# Side-chain preferences of a minibinder against a bacterial CENP-V/GFA domain-containing protein

The binder covers a surface of this bacterial CENP-V/GFA domain-containing protein that is made of largely nonpolar strand residues, their neighbouring loops and a proline-rich stretch at the end of the chain.

Target sequence: MAGFTGGCLCKAVTYKSNADPLMILNCHCENCRRLTGSVFGTNLFVPENQLQFDGEVTTFRHKADSGNSMTRQFCTKCGTQLFGKSSGRHSVVSVRAGTVDDLNIIKPNMNVFTDSMVPSTPLDPNLPSATKMPPKLPGAN

The starting design is a helical minibinder of 63 residues: LKKYSKKETKNIKMEVMLIAIFQGAKEEDLLAIKKAIDADDANKVKELFKKIFGFPYDPKYTQ

Backbone model:
Amino acid sequence: MAGFTGGCLCKAVTYKSNADPLMILNCHCENCRRLTGSVFGTNLFVPENQLQFDGEVTTFRHKADSGNSMTRQFCTKCGTQLFGKSSGRHSVVSVRAGTVDDLNIIKPNMNVFTDSMVPSTPLDPNLPSATKMPPKLPGAN
Amino acid sequence: LKKYSKKETKNIKMEVMLIAIFQGAKEEDLLAIKKAIDADDANKVKELFKKIFGFPYDPKYTQ
């Protein structure tokens, strides 16, 4: 069955994705660490138009190191971090993996921003890693 | 030249998806790459990269 569901701690916000994740990333960047209060953040990326939610979220906006505008949405009632969106990733939204109902789908594909990782973090040696974002492609600005 | 392990070579499908997401590829292109990944078709994944970006995938784009 394609897709997945989840919600916040207090269950006031629930969501459904009609698509399986495009990708699941362990992000070791400082922003993800501070936003989650955790050693790293695990994010599921889905097509934006396949994700629907019910309930009230509060939005926090900030700039990423890339200069992109980032939006972070969390449950207004209990504060659970849920969704993220970047102005540079027009067609996707991220979902915090810890809010997913079926834990068996949470199979990370890569570790990213590992040059910013907490030094004591154990990494799965079988997962590919990227120290930082891939370099700009030829011809990109 | 960077050397790659067999494990790193097997992960090219995920590396192409990473680049496509972070470079802002449109939804139809992301879905096409996902379909090729699910079919375990690394050649189709590389073909899609070239179609989307206009040049062949090079492993040096991802560590």

All structures are modelled, and every effect on binding is a prediction drawn from them rather than a measurement. Each variant is compared with its parent, the best design so far, and its substitutions are carried forward only if it becomes the new parent. Residues belong to the binder unless assigned to the target.

## 1. Position 55

The substitution F to I at position 55 alters a loop residue lying against target L137 and P138. Computationally, the variant binds comparably to the parent. I55 reaches only target P138, while Q23 gains a hydrogen bond to the backbone of target P135. The aromatic ring appears dispensable.

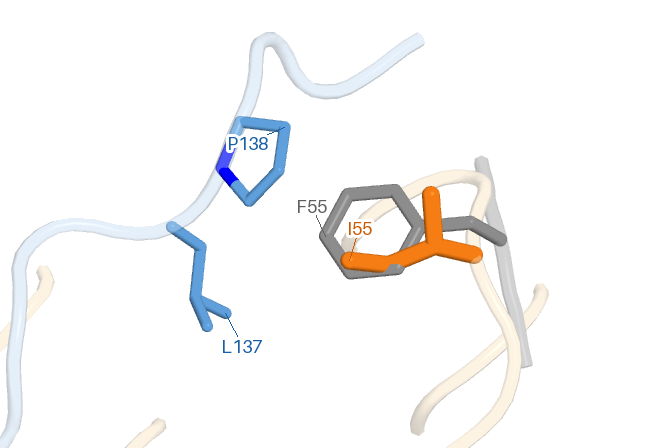
F to I at position 55, with the old side chain gray, the new one orange, and target L137 and P138 blue. In every panel, a dashed line is a polar contact in that particular model; the text follows the consensus of the predictions, so the two can differ.

## 2. Positions 19 and 21

Helix 1 receives I to T at position 19 and I to V at position 21. I19 touches target P134 and L137, and I21 meets target M23, F45 and R89. Due to this pair, the predicted interaction is undermined. T19 keeps only target L137, and V21 sits against target M23 and V92. Valine may be too short to reach target F45 and R89, although its effect is not isolated.

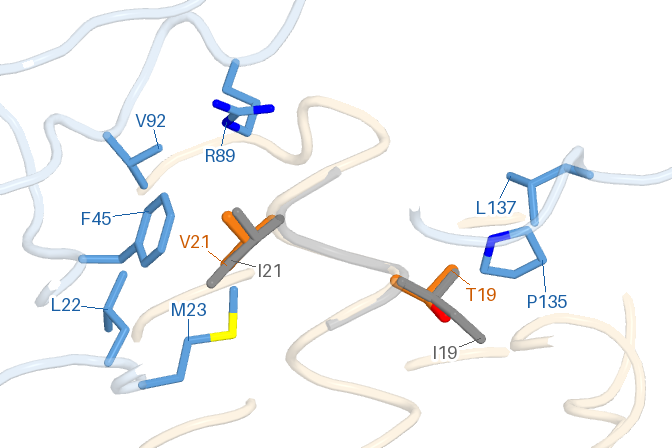
I to T at position 19 and I to V at position 21, near target M23, F45, R89 and L137.

## 3. Positions 15 and 19

E to I at position 15, which has no steady contact, accompanies I to K at position 19, which rests on target P134 and L137. In the model, this variant may well bind less tightly than the parent. I15 remains unengaged, and K19 exchanges target P134 for a hydrogen bond to the backbone of target P135. Nearby packing shifts, with L18 leaving target M110 and V112, which may outweigh the new bond.

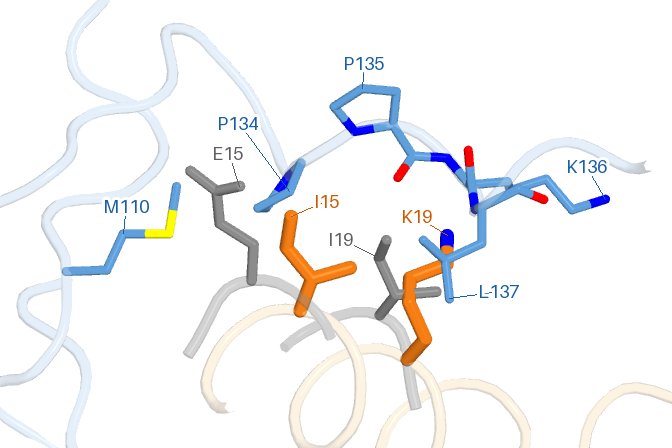
E to I at position 15 and I to K at position 19, near target M110, P134, P135 and L137.

## 4. Positions 27 and 30

Helix 2 takes E to F at position 27 and L to H at position 30. E27 touches target P47 and hydrogen-bonds to target N49, while L30 covers target L22. Carrying both, the design is predicted to be a far weaker binder than the parent. It cannot be placed reliably on the target, so contacts offer no explanation. Crowding by phenylalanine or burial of polar histidine is conceivable.

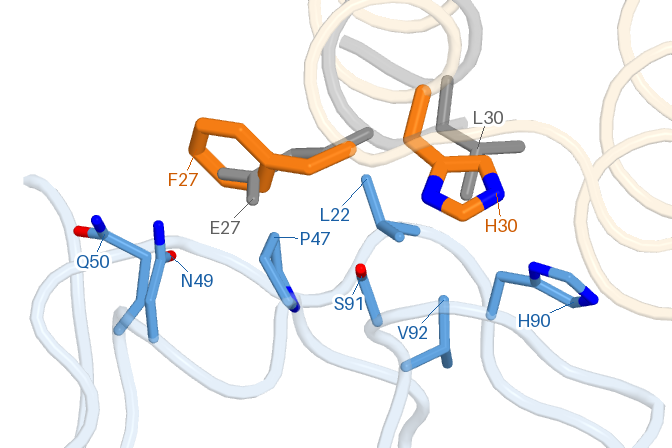
E to F at position 27 and L to H at position 30, with target L22, P47 and N49.

## 5. Positions 7 and 18

K to Q at position 7 is paired with L to K at position 18. K7 has no lasting contact, whereas L18 nestles among target M23, L25, M110, V112 and P134. One would expect this variant to bind about as tightly as the parent. K18 retains only target M23 and M110. Its aliphatic stem may partly replace leucine, but the contacts do not explain why the losses cost so little.

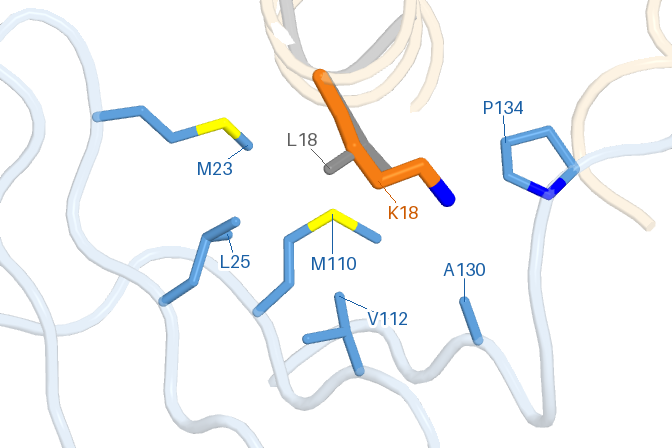
L to K at position 18, among target M23, L25, M110 and V112.

## 6. Positions 14 and 22

M to L at position 14 joins F to Y at position 22. M14 contacts target M23, N109 and M110, and F22 contacts target L25, R89 and M133. Introducing both leaves predicted binding intact. L14 gives up target M110 and Y22 gives up target L25, but these conservative replacements presumably preserve enough packing.

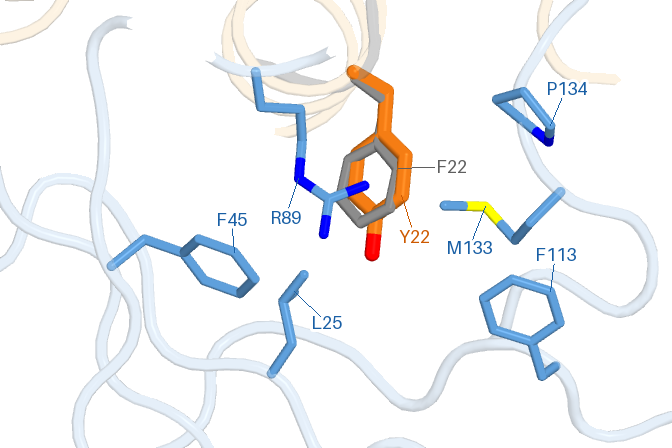
F to Y at position 22, beside target L25, R89 and M133.

## 7. Positions 23 and 55

This variant combines Q to N at position 23, at the end of helix 1, with F to V at position 55. Both original residues touch target L137, and F55 also meets target P138. Computationally, its binding compares favorably with the parent's, and it becomes the new parent.

N23 hydrogen-bonds to the backbone of target P135 and L137 and touches target A140, while V55 has no steady partner. In the binder's tail, Y61 moves from target P138 to P135, and the Q63 backbone bonds to target T131. A short amide suits exposed loop backbone, and a smaller residue at 55 may let the tail settle, but neither substitution can be credited alone.

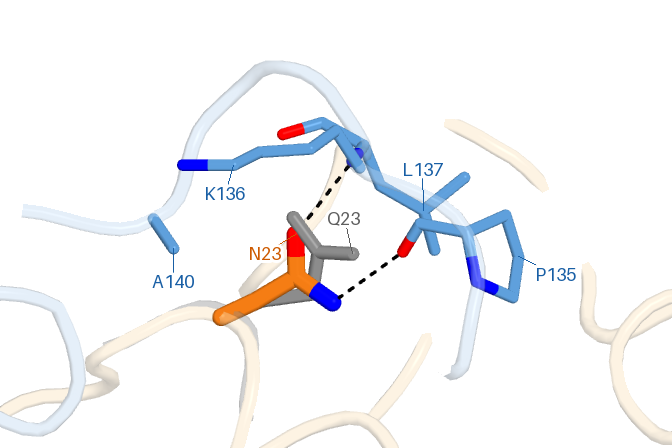
Q to N at position 23, alongside target P135, L137 and A140.

## 8. Position 23

N to L at position 23 removes the amide that bonds to the backbone of target P135 and L137. The modelled interaction is undisturbed by the change. L23 simply leans on target L137, suggesting that nonpolar contact can replace those hydrogen bonds or that they contribute little.

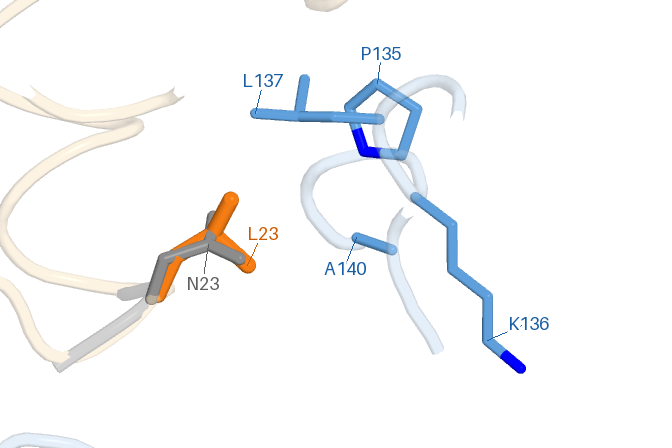
N to L at position 23, alongside target P135, L137 and A140.

## 9. Positions 21 and 30

I to R at position 21 and L to A at position 30 replace the residue against target M23, F45 and R89 and the one against target L22, respectively. By prediction, the variant may well bind far less tightly than the parent. No trustworthy bound arrangement emerges. Arginine would bring positive charge to a largely nonpolar patch beside target R89, and alanine would uncover target L22; either could be responsible.

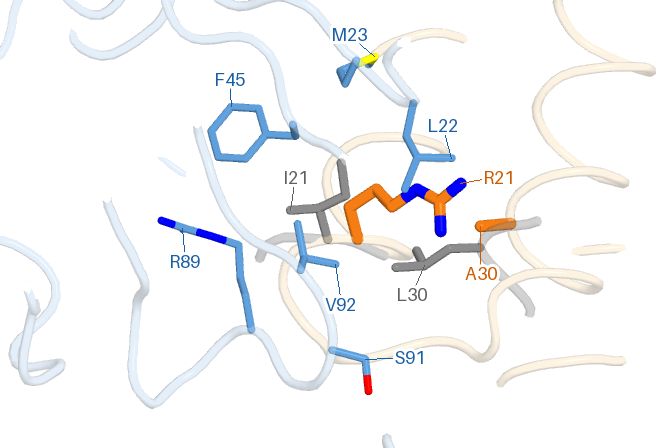
I to R at position 21 and L to A at position 30, with target L22, M23, F45 and R89.

## 10. Positions 18 and 27

L to F at position 18 comes with E to L at position 27. L18 lies among target M23, L25, M110, V112 and P134, and E27 engages target P47 and N49. Carrying this pair, the modelled design is probably a stronger binder than the parent, which it replaces.

F18 keeps the leucine's partners and adds target A130. L27 forgoes the hydrogen bond to target N49 and rests on target P47 and S91, while F22 now reaches target F45. Fuller nonpolar packing is a plausible cause, though the share of each substitution is unknown.

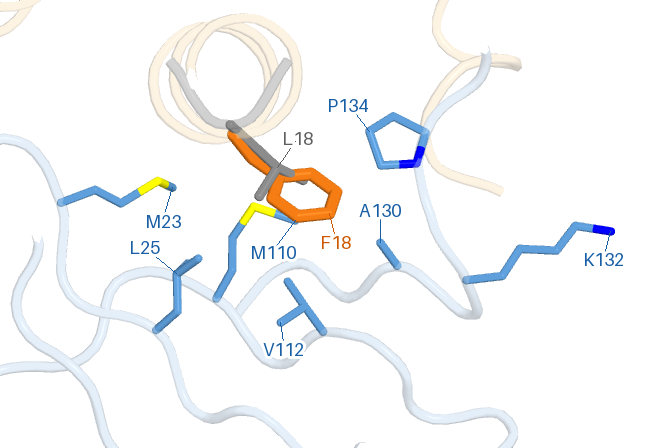
L to F at position 18, among target M23, L25, M110, V112, A130 and P134.

## 11. Positions 27 and 53

L to H at position 27 is combined with F to V at position 53, in helix 3. L27 touches target P47 and S91; F53 touches target L137 and shares a backbone hydrogen bond with target G139. One would expect the variant to bind more weakly than the parent. H27 and V53 keep these partners, but N23 and F49 no longer pack against target L137. Looser enclosure of that leucine, or polarity at 27, may explain the decline.

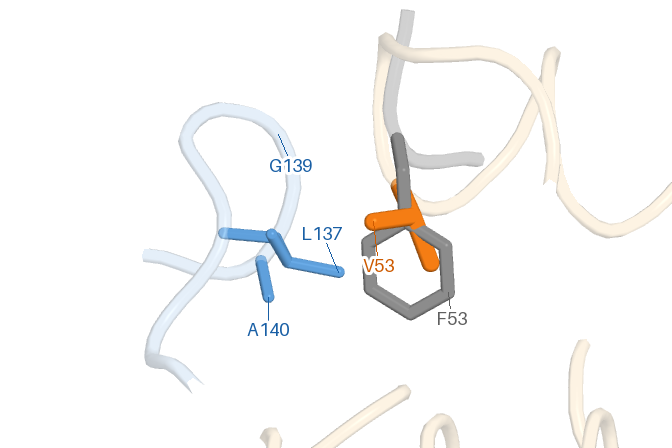
F to V at position 53, near target L137, G139 and A140.

## 12. Positions 14 and 23

M to R at position 14 accompanies N to V at position 23. M14 meets target M23, N109 and M110, and N23 bonds to the backbone of target P135 and L137. Introducing the pair is predicted to leave binding intact. R14 lies along target N109 and P128, and V23 against target P134 and A140, so new packing may offset what is lost.

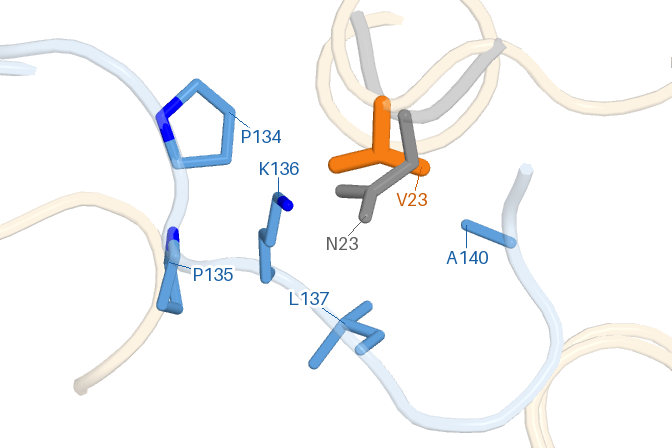
N to V at position 23, near target P134, P135, L137 and A140.

## 13. Position 10

K to L at position 10 changes a helix 1 residue without a steady target contact. Computationally, this variant binds more favorably than the parent and succeeds it. L10 settles on target P128, and M14 shifts from target M110 to the same proline. T62 also gains contact with target A130 and a backbone hydrogen bond with target T131. The improvement belongs to this single substitution, probably because leucine offers the proline ring a better nonpolar partner than flexible, charged lysine.

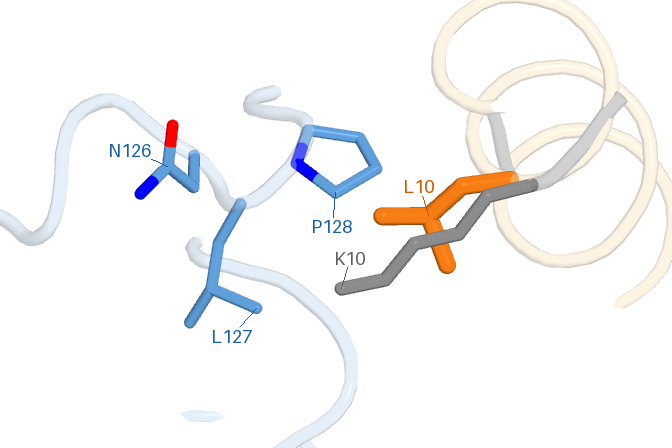
K to L at position 10, near target N126, L127 and P128.

## 14. Positions 52 and 55

I to P at position 52 is made with V to F at position 55. I52 only grazes target P138 and G139, and V55 rests on target P138. Owing to these substitutions, the computed interaction is weakened. F55 adds target L137, but T62 loses target A130 and T131. Proline may distort helix 3, or the larger ring may displace the binder's tail.

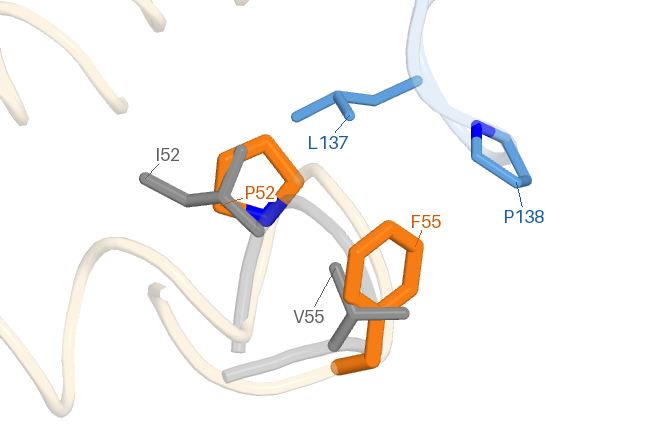
I to P at position 52 and V to F at position 55, beside target L137 and P138.

## 15. Positions 10 and 26

L to K at position 10 is coupled with K to P at position 26. L10 covers target P128, while the loop residue K26 merely brushes target N141. As modelled, the variant may well bind less tightly than the parent. Neither new residue holds a steady contact, and the contacts gained in variant 13 disappear. This points to the loss of leucine, although proline may contribute.

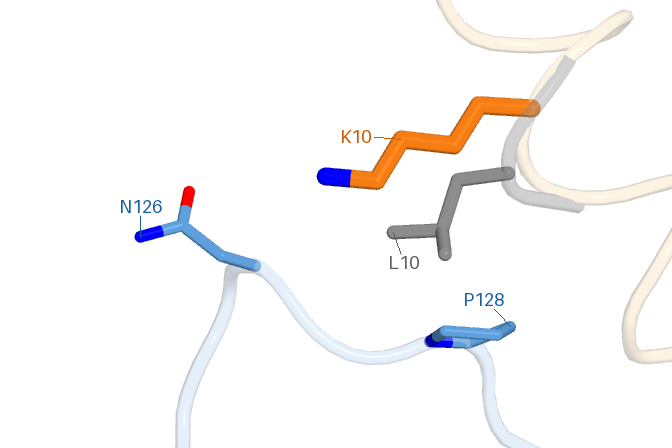
L to K at position 10, near target N126 and P128.

## 16. Positions 21 and 31

I to L at position 21 joins L to Y at position 31. I21 contacts target F45 and R89, and L31, in helix 2, skims target L22 and P47. With both, the design is probably no different from the parent in predicted binding. L21 meets target M23, F45 and V92, and Y31 meets target P47, while L30 leaves target L22. Leucine seems to preserve the necessary nonpolar bulk at 21.

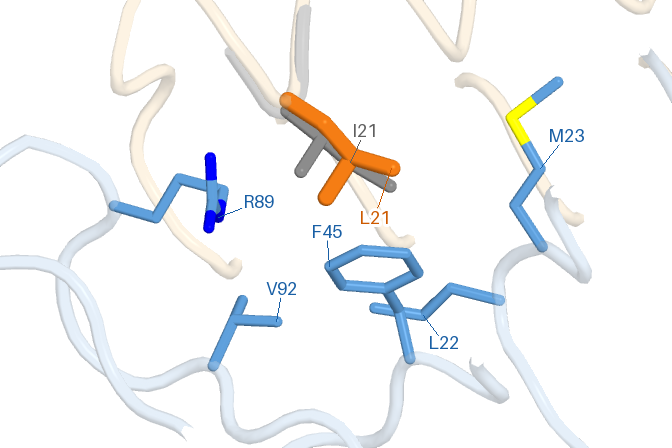
I to L at position 21, among target M23, F45, R89 and V92.

## 17. Position 53

F to I at position 53 replaces a ring lying on target L137 and A140. One would expect binding as tight as the parent's. I53 retains target L137 and forms a backbone hydrogen bond with target G139. N23 and F49 lose their packing against target L137, as in variant 11, so that loss alone is unlikely to explain the earlier decline.

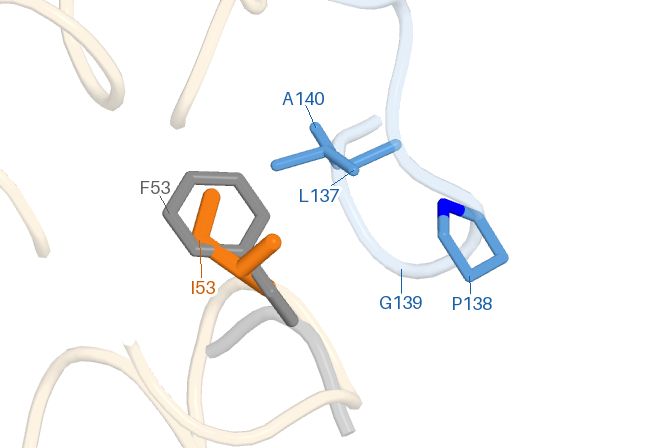
F to I at position 53, near target L137, G139 and A140.

## 18. Position 19

I to N at position 19 puts a polar group where isoleucine touches target P134. Introducing it leaves computed binding intact. N19 still contacts that proline, suggesting that this position does not require a hydrophobic side chain.

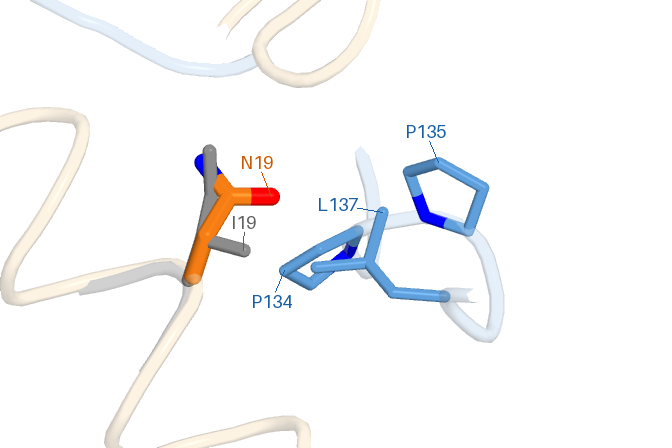
I to N at position 19, beside target P134, P135 and L137.

## 19. Positions 22 and 27

F to L at position 22 is paired with L to M at position 27. F22 spans target L25, F45, R89, F113, M133 and P134, and L27 touches target P47. Computationally, the variant binds comparably to the parent. The new leucine keeps target F113, M133 and P134, while M27 reaches target L22, P47 and S91, perhaps compensating for the missing ring.

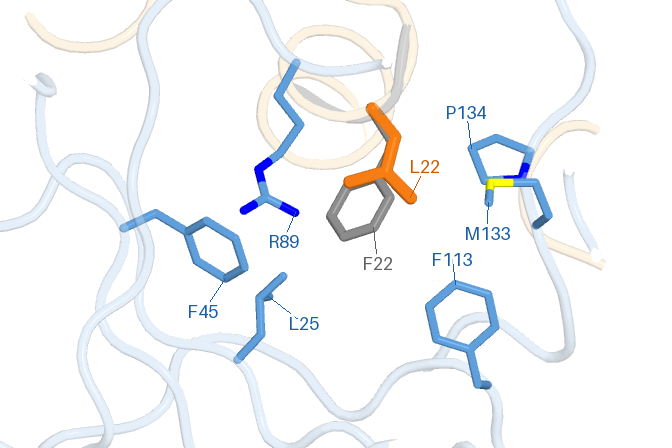
F to L at position 22, among target L25, F45, F113 and M133.

## What the target wants from a binder

The best design overall is variant 13: LKKYSKKETLNIKMEVMFIAIFNGAKLEDLLAIKKAIDADDANKVKELFKKIFGVPYDPKYTQ

It differs from the starting design in carrying L10, F18, N23, L27 and V55, and is predicted to bind far better.

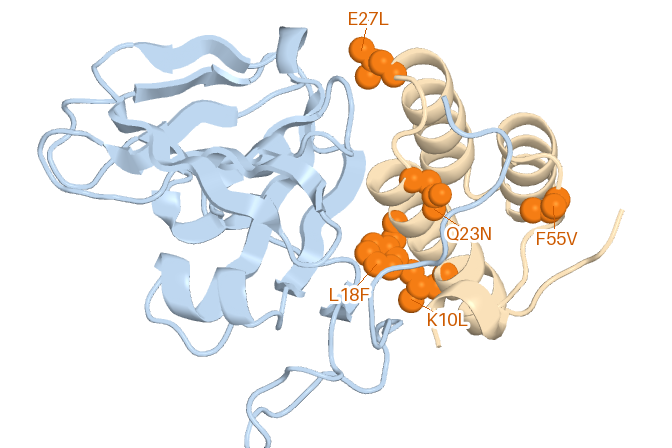
The whole final complex, with the target pale blue, the binder pale orange and side chains that differ from the start as orange spheres.

The predictions favor a largely nonpolar face on helix 1. Leucine at 10, against target P128, is the only individually isolated gain. Phenylalanine at 18, over the target's strands, is favored together with leucine at 27, on target P47, where methionine also appears acceptable. Isoleucine or leucine suits position 21 beside target F45, and leucine is best retained at 30, near target L22.

Along the target's proline-rich stretch, asparagine at 23 and valine at 55 are favored as a pair, although nonpolar residues also serve at 23. Positions 14 and 22 allow some variety, 19 accepts asparagine, and 53 accepts isoleucine.

The warnings all come from paired substitutions. The predictions most strongly disfavor F27 with H30 and R21 with A30. They also count against T19 with V21, I15 with K19, H27 with V53, P52 with F55, and K10 with P26.